Designing a nanobody against a tetratricopeptide repeat protein

The target is a tetratricopeptide repeat protein from Acidobacteriota, possibly one domain of it.

Target sequence: MATSRIDAFKQMLSGDPDNANVRFGLANEYLKAEQYQEAVEELERYLQLADDEGAAYGMLARALEQLGQRSRAREAYEQGITAAEAHNHPTMAGEYRMTLETEYED

Starting nanobody, numbered sequentially along the chain: DVQLVESGGGLVQPGGSLRLSCAASGRTFSTYIMGWFRQAPGKEREFIGAISGSGDKTYYAVSEKGRFTISRDNSKNTLYLQMNSLRPEDTAVYYCAAFVYTKDPYKLEWTLYWGQGTLVTVSS

Structure prediction before any mutation:
Amino acid sequence: MATSRIDAFKQMLSGDPDNANVRFGLANEYLKAEQYQEAVEELERYLQLADDEGAAYGMLARALEQLGQRSRAREAYEQGITAAEAHNHPTMAGEYRMTLETEYED
Amino acid sequence: DVQLVESGGGLVQPGGSLRLSCAASGRTFSTYIMGWFRQAPGKEREFIGAISGSGDKTYYAVSEKGRFTISRDNSKNTLYLQMNSLRPEDTAVYYCAAFVYTKDPYKLEWTLYWGQGTLVTVSS
Repeated sequence: MATSRIDAFKQMLSGDPDNANVRFGLANEYLKAEQYQEAVEELERYLQLADDEGAAYGMLARALEQLGQRSRAREAYEQGITAAEAHNHPTMAGEYRMTLETEYED
Repeated sequence: DVQLVESGGGLVQPGGSLRLSCAASGRTFSTYIMGWFRQAPGKEREFIGAISGSGDKTYYAVSEKGRFTISRDNSKNTLYLQMNSLRPEDTAVYYCAAFVYTKDPYKLEWTLYWGQGTLVTVSS
């Protein structure tokens, strides 16, 4: 089931490599499959293609935490705050700030 | 939710052709990427191909290149799969799927909705 969905998004991307929404779909399928390294790679590519409003930065941060990459996860949360504020999502920005304040030092 | 109903399955001889249809509910059909999957006995479900909401782009699994054609008619809310040069290994239950993207700024999500499936048997 998950393998066929991953293959579907991969085949769509091979024919349309700059489709940000489809790339996000592949990233999300990797997250559901707990393939965190692959998810991080696709989320970073998605964020280069789209003006994300903040949610994908949180997804990236949490995937990086699963990989033990806390320095990069902090950076992703900070980018998420910037994006959320730029798009008028104060609850989202507040959630990321709270995570940084409670689970990250300095 | 999206409701999908496949039809057109049946028994066909090797080398033959078959056209499957998928009727979709709702007035937002043209916004969905639509796809076909299949599941042969004892195997995992596999992707066959997909078509963009407008129908201007189609995508095919490498193994199905050239024999299968996906199309859609947005005025009838219907997706099609034309299968040619059928082989016994094409025997499977064929599923229609809708890829629905939600752009909620707090939750970006793709959801797949599935039909019940239609059986295609390729046998002499």

All structures and binding effects described here are predicted by computation rather than measured in a laboratory.

Step 1. Binder residue Y101, in CDR3, rests against the target's N21 and F24. What does Y101F do?

Prediction: The variant is expected to be a stronger binder, and Y101F is carried forward. F101 keeps N21 but leaves F24, while binder F47 and Y59 gain contact with target D7 and Q11, respectively. The site may prefer a ring without a hydroxyl, which is costly to bury unpaired.

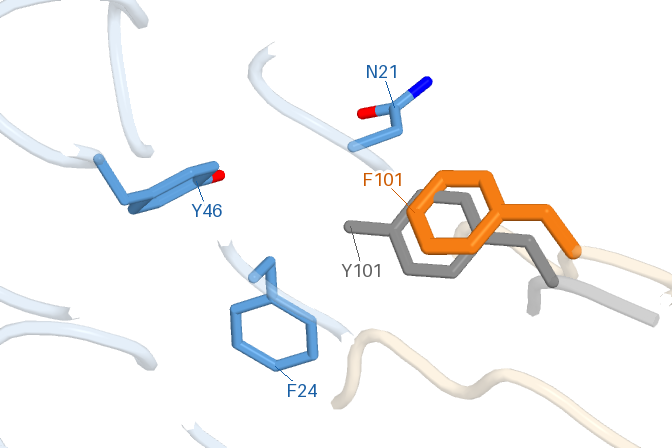
Y101F with target N21, F24 and Y46, showing the old side chain in gray, the new one in orange and target residues in blue. In every panel, a dashed line is a polar contact in that particular model; only those that persist from model to model count as bonds in the text.

Step 2. In CDR3, F99 touches target A8, F9 and M12, and L108 touches target F24. How does F99L/L108R fare?

Prediction: Predicted binding is much weaker than for the best design so far, and the pair is dropped. L99 loses A8. R108 stays against F24, hydrogen-bonds to target N21 and Y46 and forms a salt bridge with D52, but the binder shifts and its framework loses target M1, S4 and D7. The new polar bonds apparently cannot offset the disturbed packing, though either replacement could be responsible.

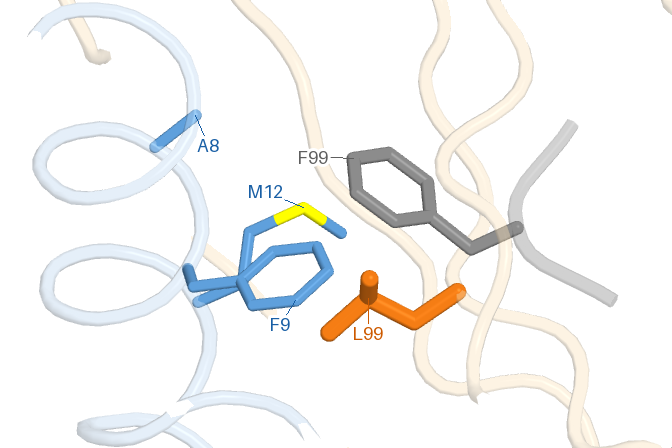
F99L with target A8, F9 and M12.

Step 3. The binder's F101 lies against target N21. What happens with F101M?

Prediction: This replacement is predicted to weaken binding, so F101 stays. Methionine reaches target N21 and F24, while binder Y59 trades target Q11 and G15 for packing and a hydrogen bond with D16. A flexible chain may fill this site less well than a rigid ring.

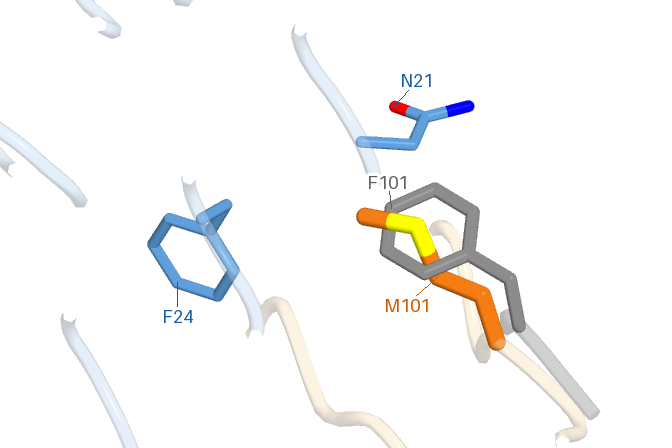
F101M with target N21 and F24.

Step 4. Y106, in CDR3, contacts target M92. What follows from Y106D?

Prediction: Predicted binding is essentially unchanged, and Y106 is retained. Aspartate gives up M92 and hydrogen-bonds to H89 in a target loop, so a polar contact may roughly compensate for a nonpolar one.

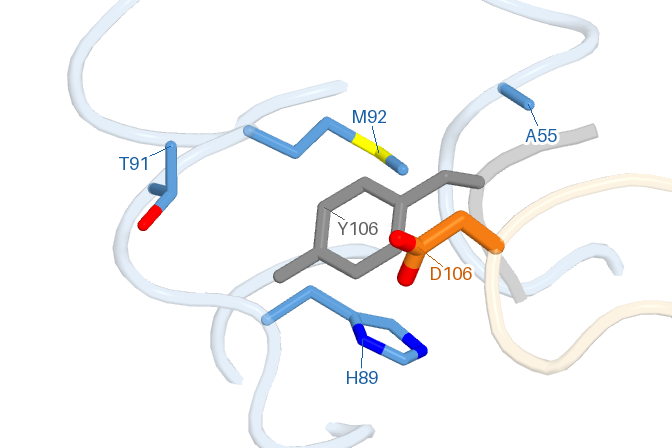
Y106D with target A55, H89, T91 and M92.

Step 5. K57, in CDR2, forms a salt bridge with D16 in a target loop. What is the effect of K57R?

Prediction: There is no clear predicted gain or loss, and K57 stays. Arginine exchanges the salt bridge for a hydrogen bond to the backbone of target G15. Either long, positive side chain seems to suit this loop.

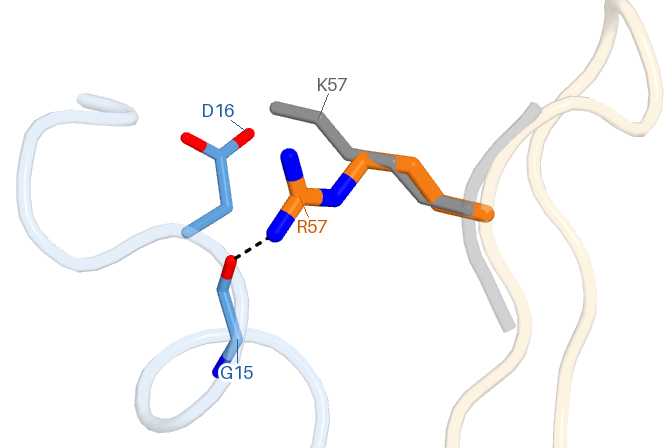
K57R with target G15 and D16.

Step 6. Y59 in CDR2 covers target Q11, M12 and G15, while P105 in CDR3 meets target H89. What does Y59L/P105Q do?

Prediction: The result is a large predicted loss, and neither replacement is kept. The binder cannot be placed reliably, so there are no new contacts to interpret. Losing the broad tyrosine ring is a plausible cause, but its effect cannot be separated from that of losing the proline.

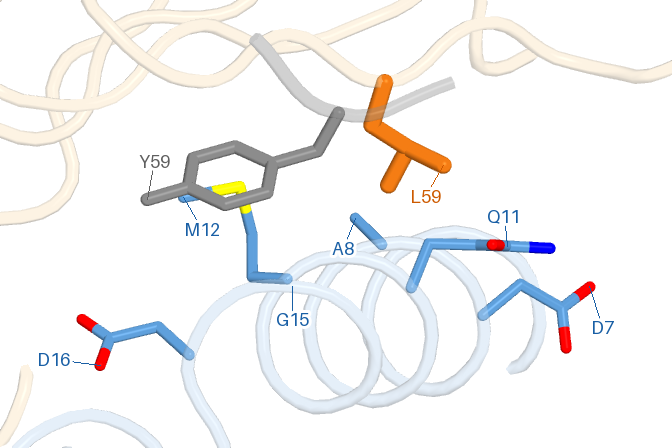
Y59L with target D7, A8, Q11, M12, G15 and D16.

Step 7. F101S puts a small polar side chain where the binder's ring meets target N21. How does binding respond?

Prediction: Predicted binding is sharply reduced, and F101 remains. No dependable bound arrangement emerges. Serine is probably too small to supply the packing that phenylalanine provides.

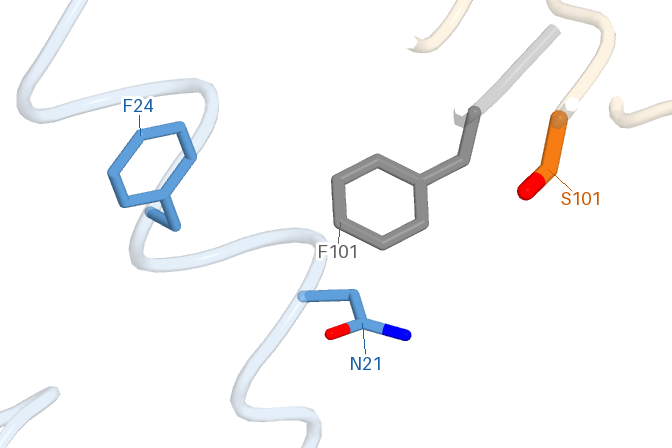
F101S laid onto the earlier design's pose, with target N21 and F24.

Step 8. In CDR3, P105 contacts target H89, and E109 only grazes target F24. What comes of P105Y/E109I?

Prediction: Together they are predicted to strengthen binding, and both join the best design so far. Y105 has no stable target contact, and I109 still only grazes F24. Elsewhere, binder K103 gains a salt bridge with target E53, F101 reaches target F9 and Y59 reaches target D16, although W110 loses its hydrogen bond to the target's N21 backbone. The benefit may be indirect, through the shape or charge of CDR3, and cannot be assigned to either replacement alone.

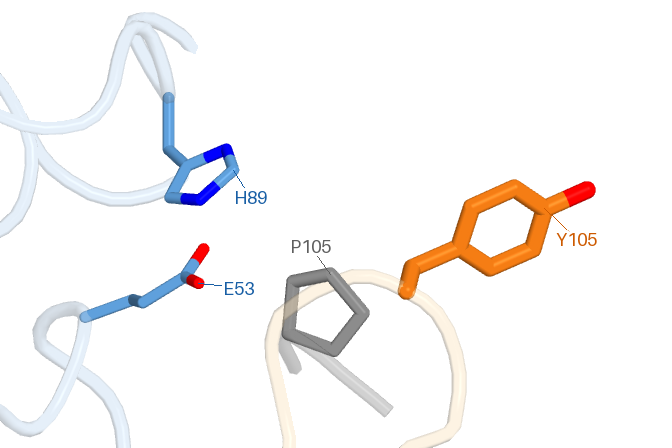
P105Y with target E53 and H89.

Step 9. Binder F101 now touches target F9 and N21. What does F101W do?

Prediction: The variant is expected to be a much weaker binder and is set aside. Tryptophan keeps both contacts, adds target V22 and hydrogen-bonds to the N21 backbone, so the contacts do not explain the result. Its larger ring may fit only with strain.

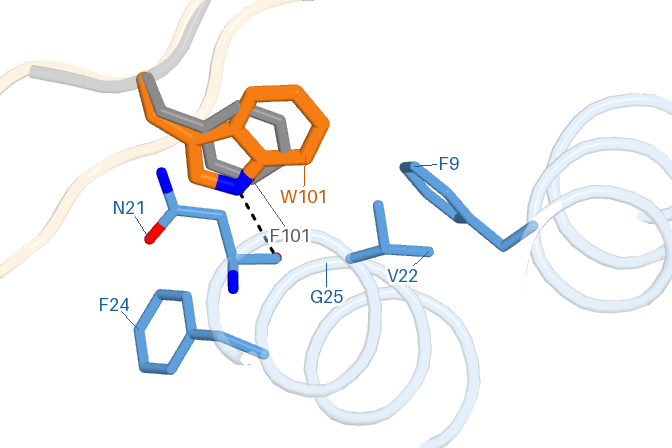
F101W with target F9, N21, V22, F24 and G25.

Step 10. Binder K57 lies against target D16 and pairs with its charge. How does K57N compare?

Prediction: Predicted binding is far weaker, so lysine is kept. The variant has no reliable position on the target. Short, neutral asparagine probably lacks the reach and charge that lysine and arginine share.

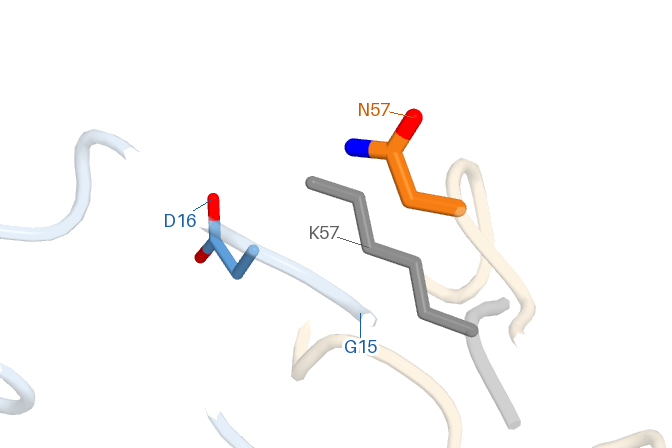
K57N with target G15 and D16.

Step 11. Binder Y59 spans target M12, G15 and D16, and F101 meets target F9 and N21. What happens with Y59A/F101W?

Prediction: The pair is predicted to weaken binding greatly and is discarded. The bound arrangement is too uncertain to read. Alanine removes most of the packing surface at position 59, but F101W alone already brings a large predicted loss, so the cost of Y59A is unknown.

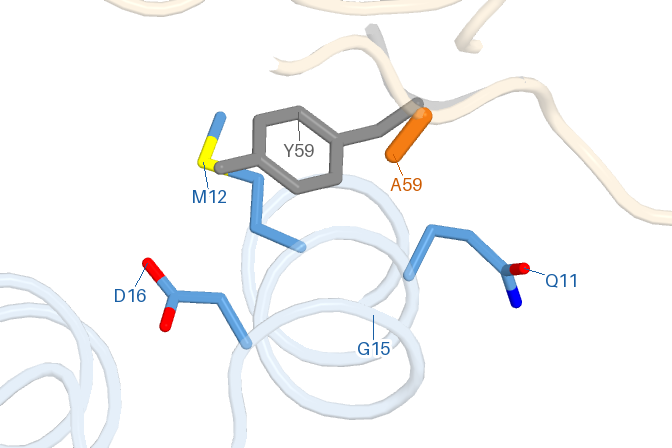
Y59A laid onto the earlier design's pose, with target Q11, M12, G15 and D16.

Step 12. W110, in CDR3, sits against the target's helical residues F9, G25, N28 and E29. What is the effect of W110F?

Prediction: Predicted binding is improved, and W110F is carried forward. Phenylalanine keeps F9 and G25, leaves N28 and E29 and picks up target F24, while framework W114 gains contact with target R5. The smaller, wholly nonpolar ring seems to sit better with the two target phenylalanines. With the N21 hydrogen bond gone since step 8, the tryptophan nitrogen may have little left to offer.

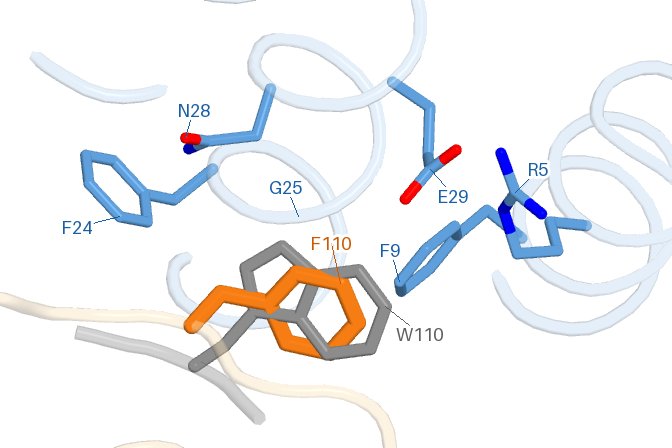
W110F with target R5, F9, F24, G25, N28 and E29.

Step 13. Binder Y106 now contacts target E53, H89 and M92, while I109 brushes target F24. How does Y106N/I109W fare?

Prediction: This is a predicted loss, and both replacements are dropped. N106 keeps H89 and M92 but loses E53, W109 still hardly reaches F24, and binder Y105 gains target H89. Reduced packing at 106 or unused bulk at 109 could be the cause, although the earlier tolerance of aspartate cautions against blaming 106.

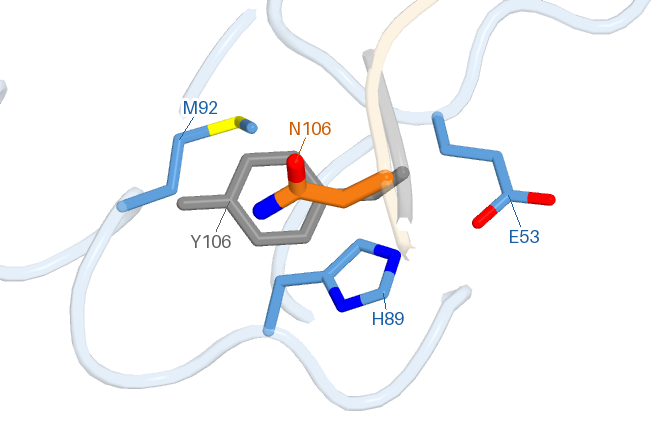
Y106N with target E53, H89 and M92.

Step 14. Binder I109 makes only glancing contact with target F24. What does I109Q do?

Prediction: Predicted binding is reduced, so I109 stays. Glutamine is just as marginal against F24, and binder Y59 gains a hydrogen bond to target D16, which leaves the loss unexplained by contacts. Branched, nonpolar isoleucine may help support the shape of CDR3.

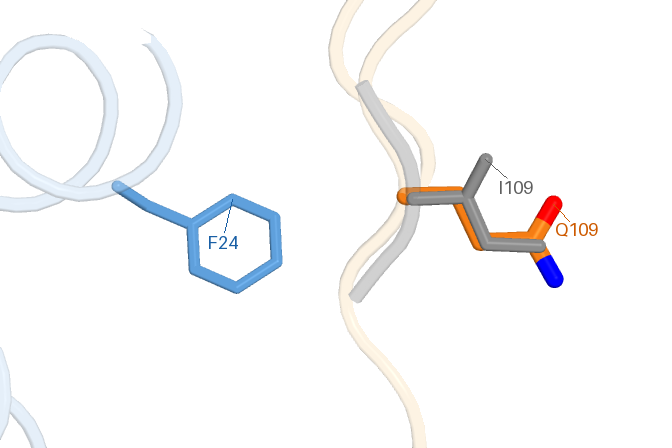
I109Q with target F24.

Step 15. L108, in CDR3, nestles against target F24 and Y46. What follows from L108I?

Prediction: The variant is expected to be a weaker binder, and leucine is retained. Isoleucine touches the same two residues, but binder K103, K107 and F110 lose their packing against target E53, A55 and F24, respectively. Branching closer to the backbone probably nudges the surrounding loop out of place.

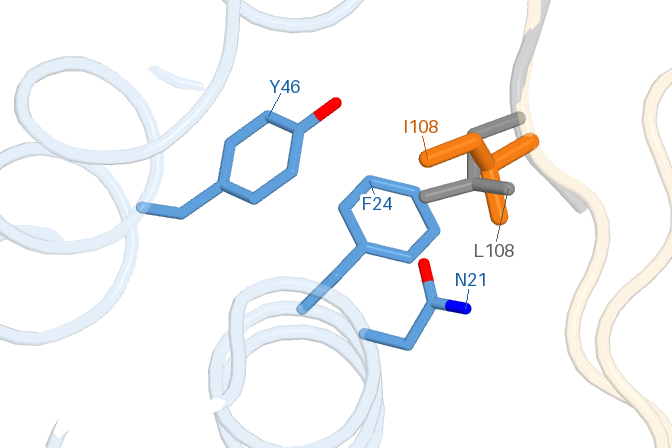
L108I with target N21, F24 and Y46.

Step 16. I33 in CDR1 touches target M12, and K57 in CDR2 forms its salt bridge with target D16. What comes of I33F/K57V?

Prediction: A large predicted loss results, and neither replacement is adopted. F33 keeps M12 and adds target V22, but V57 makes no lasting contact, and binder Y59 and K103 lose their packing against target D16 and E53. Removal of the positive charge is a likely cause, in line with K57N, though crowding by F33 may contribute.

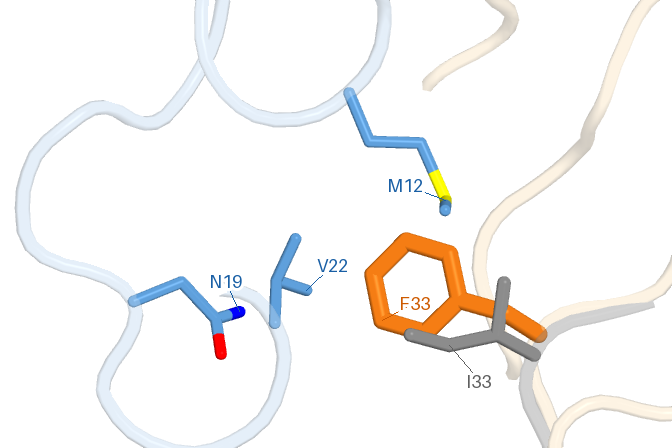
I33F with target M12, N19 and V22.

The best design overall carries Y101F/P105Y/E109I/W110F. It is expected to be a much stronger binder than the starting nanobody, and its interface is modelled with confidence.

Final sequence: DVQLVESGGGLVQPGGSLRLSCAASGRTFSTYIMGWFRQAPGKEREFIGAISGSGDKTYYAVSEKGRFTISRDNSKNTLYLQMNSLRPEDTAVYYCAAFVFTKDYYKLIFTLYWGQGTLVTVSS

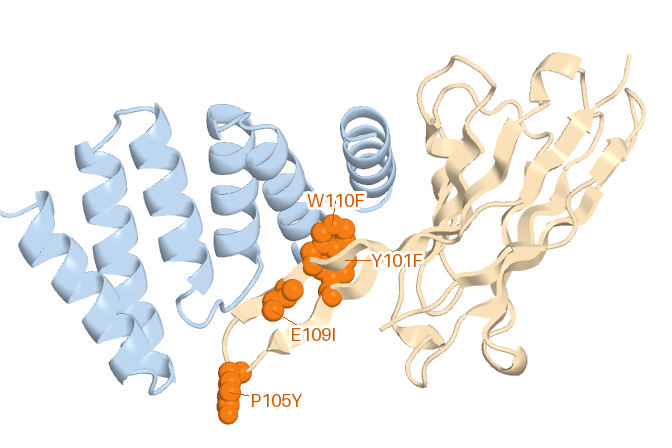
The whole final complex, with the target in pale blue, the binder in pale orange and side chains that differ from the start as orange spheres.

The predictions favor closely fitted nonpolar side chains against the target's helices. Binder I33, A50, Y59 and F99 surround target M12, and framework F37 and F47 cover target A8, though none of these is tested alone. Around target F9, N21, F24, G25 and Y46, the preferred binder residues are phenylalanine at 101 and 110 and leucine at 108.

At the target's acidic loop residues, the predictions favor long, positive side chains: lysine or arginine at binder position 57 near target D16, with binder K103 pairing with target E53. Binder Y105 and I109 are favored together despite little direct contact, and position 106 tolerates aspartate as well as tyrosine in the setting tested.

The predictions argue against a small, flexible or oversized residue at binder position 101, a short neutral one at 57, isoleucine at 108 and glutamine at 109. They also suggest caution in removing the rings at 59 and 99. Extra hydrogen bonds alone do not ensure stronger predicted binding to this target.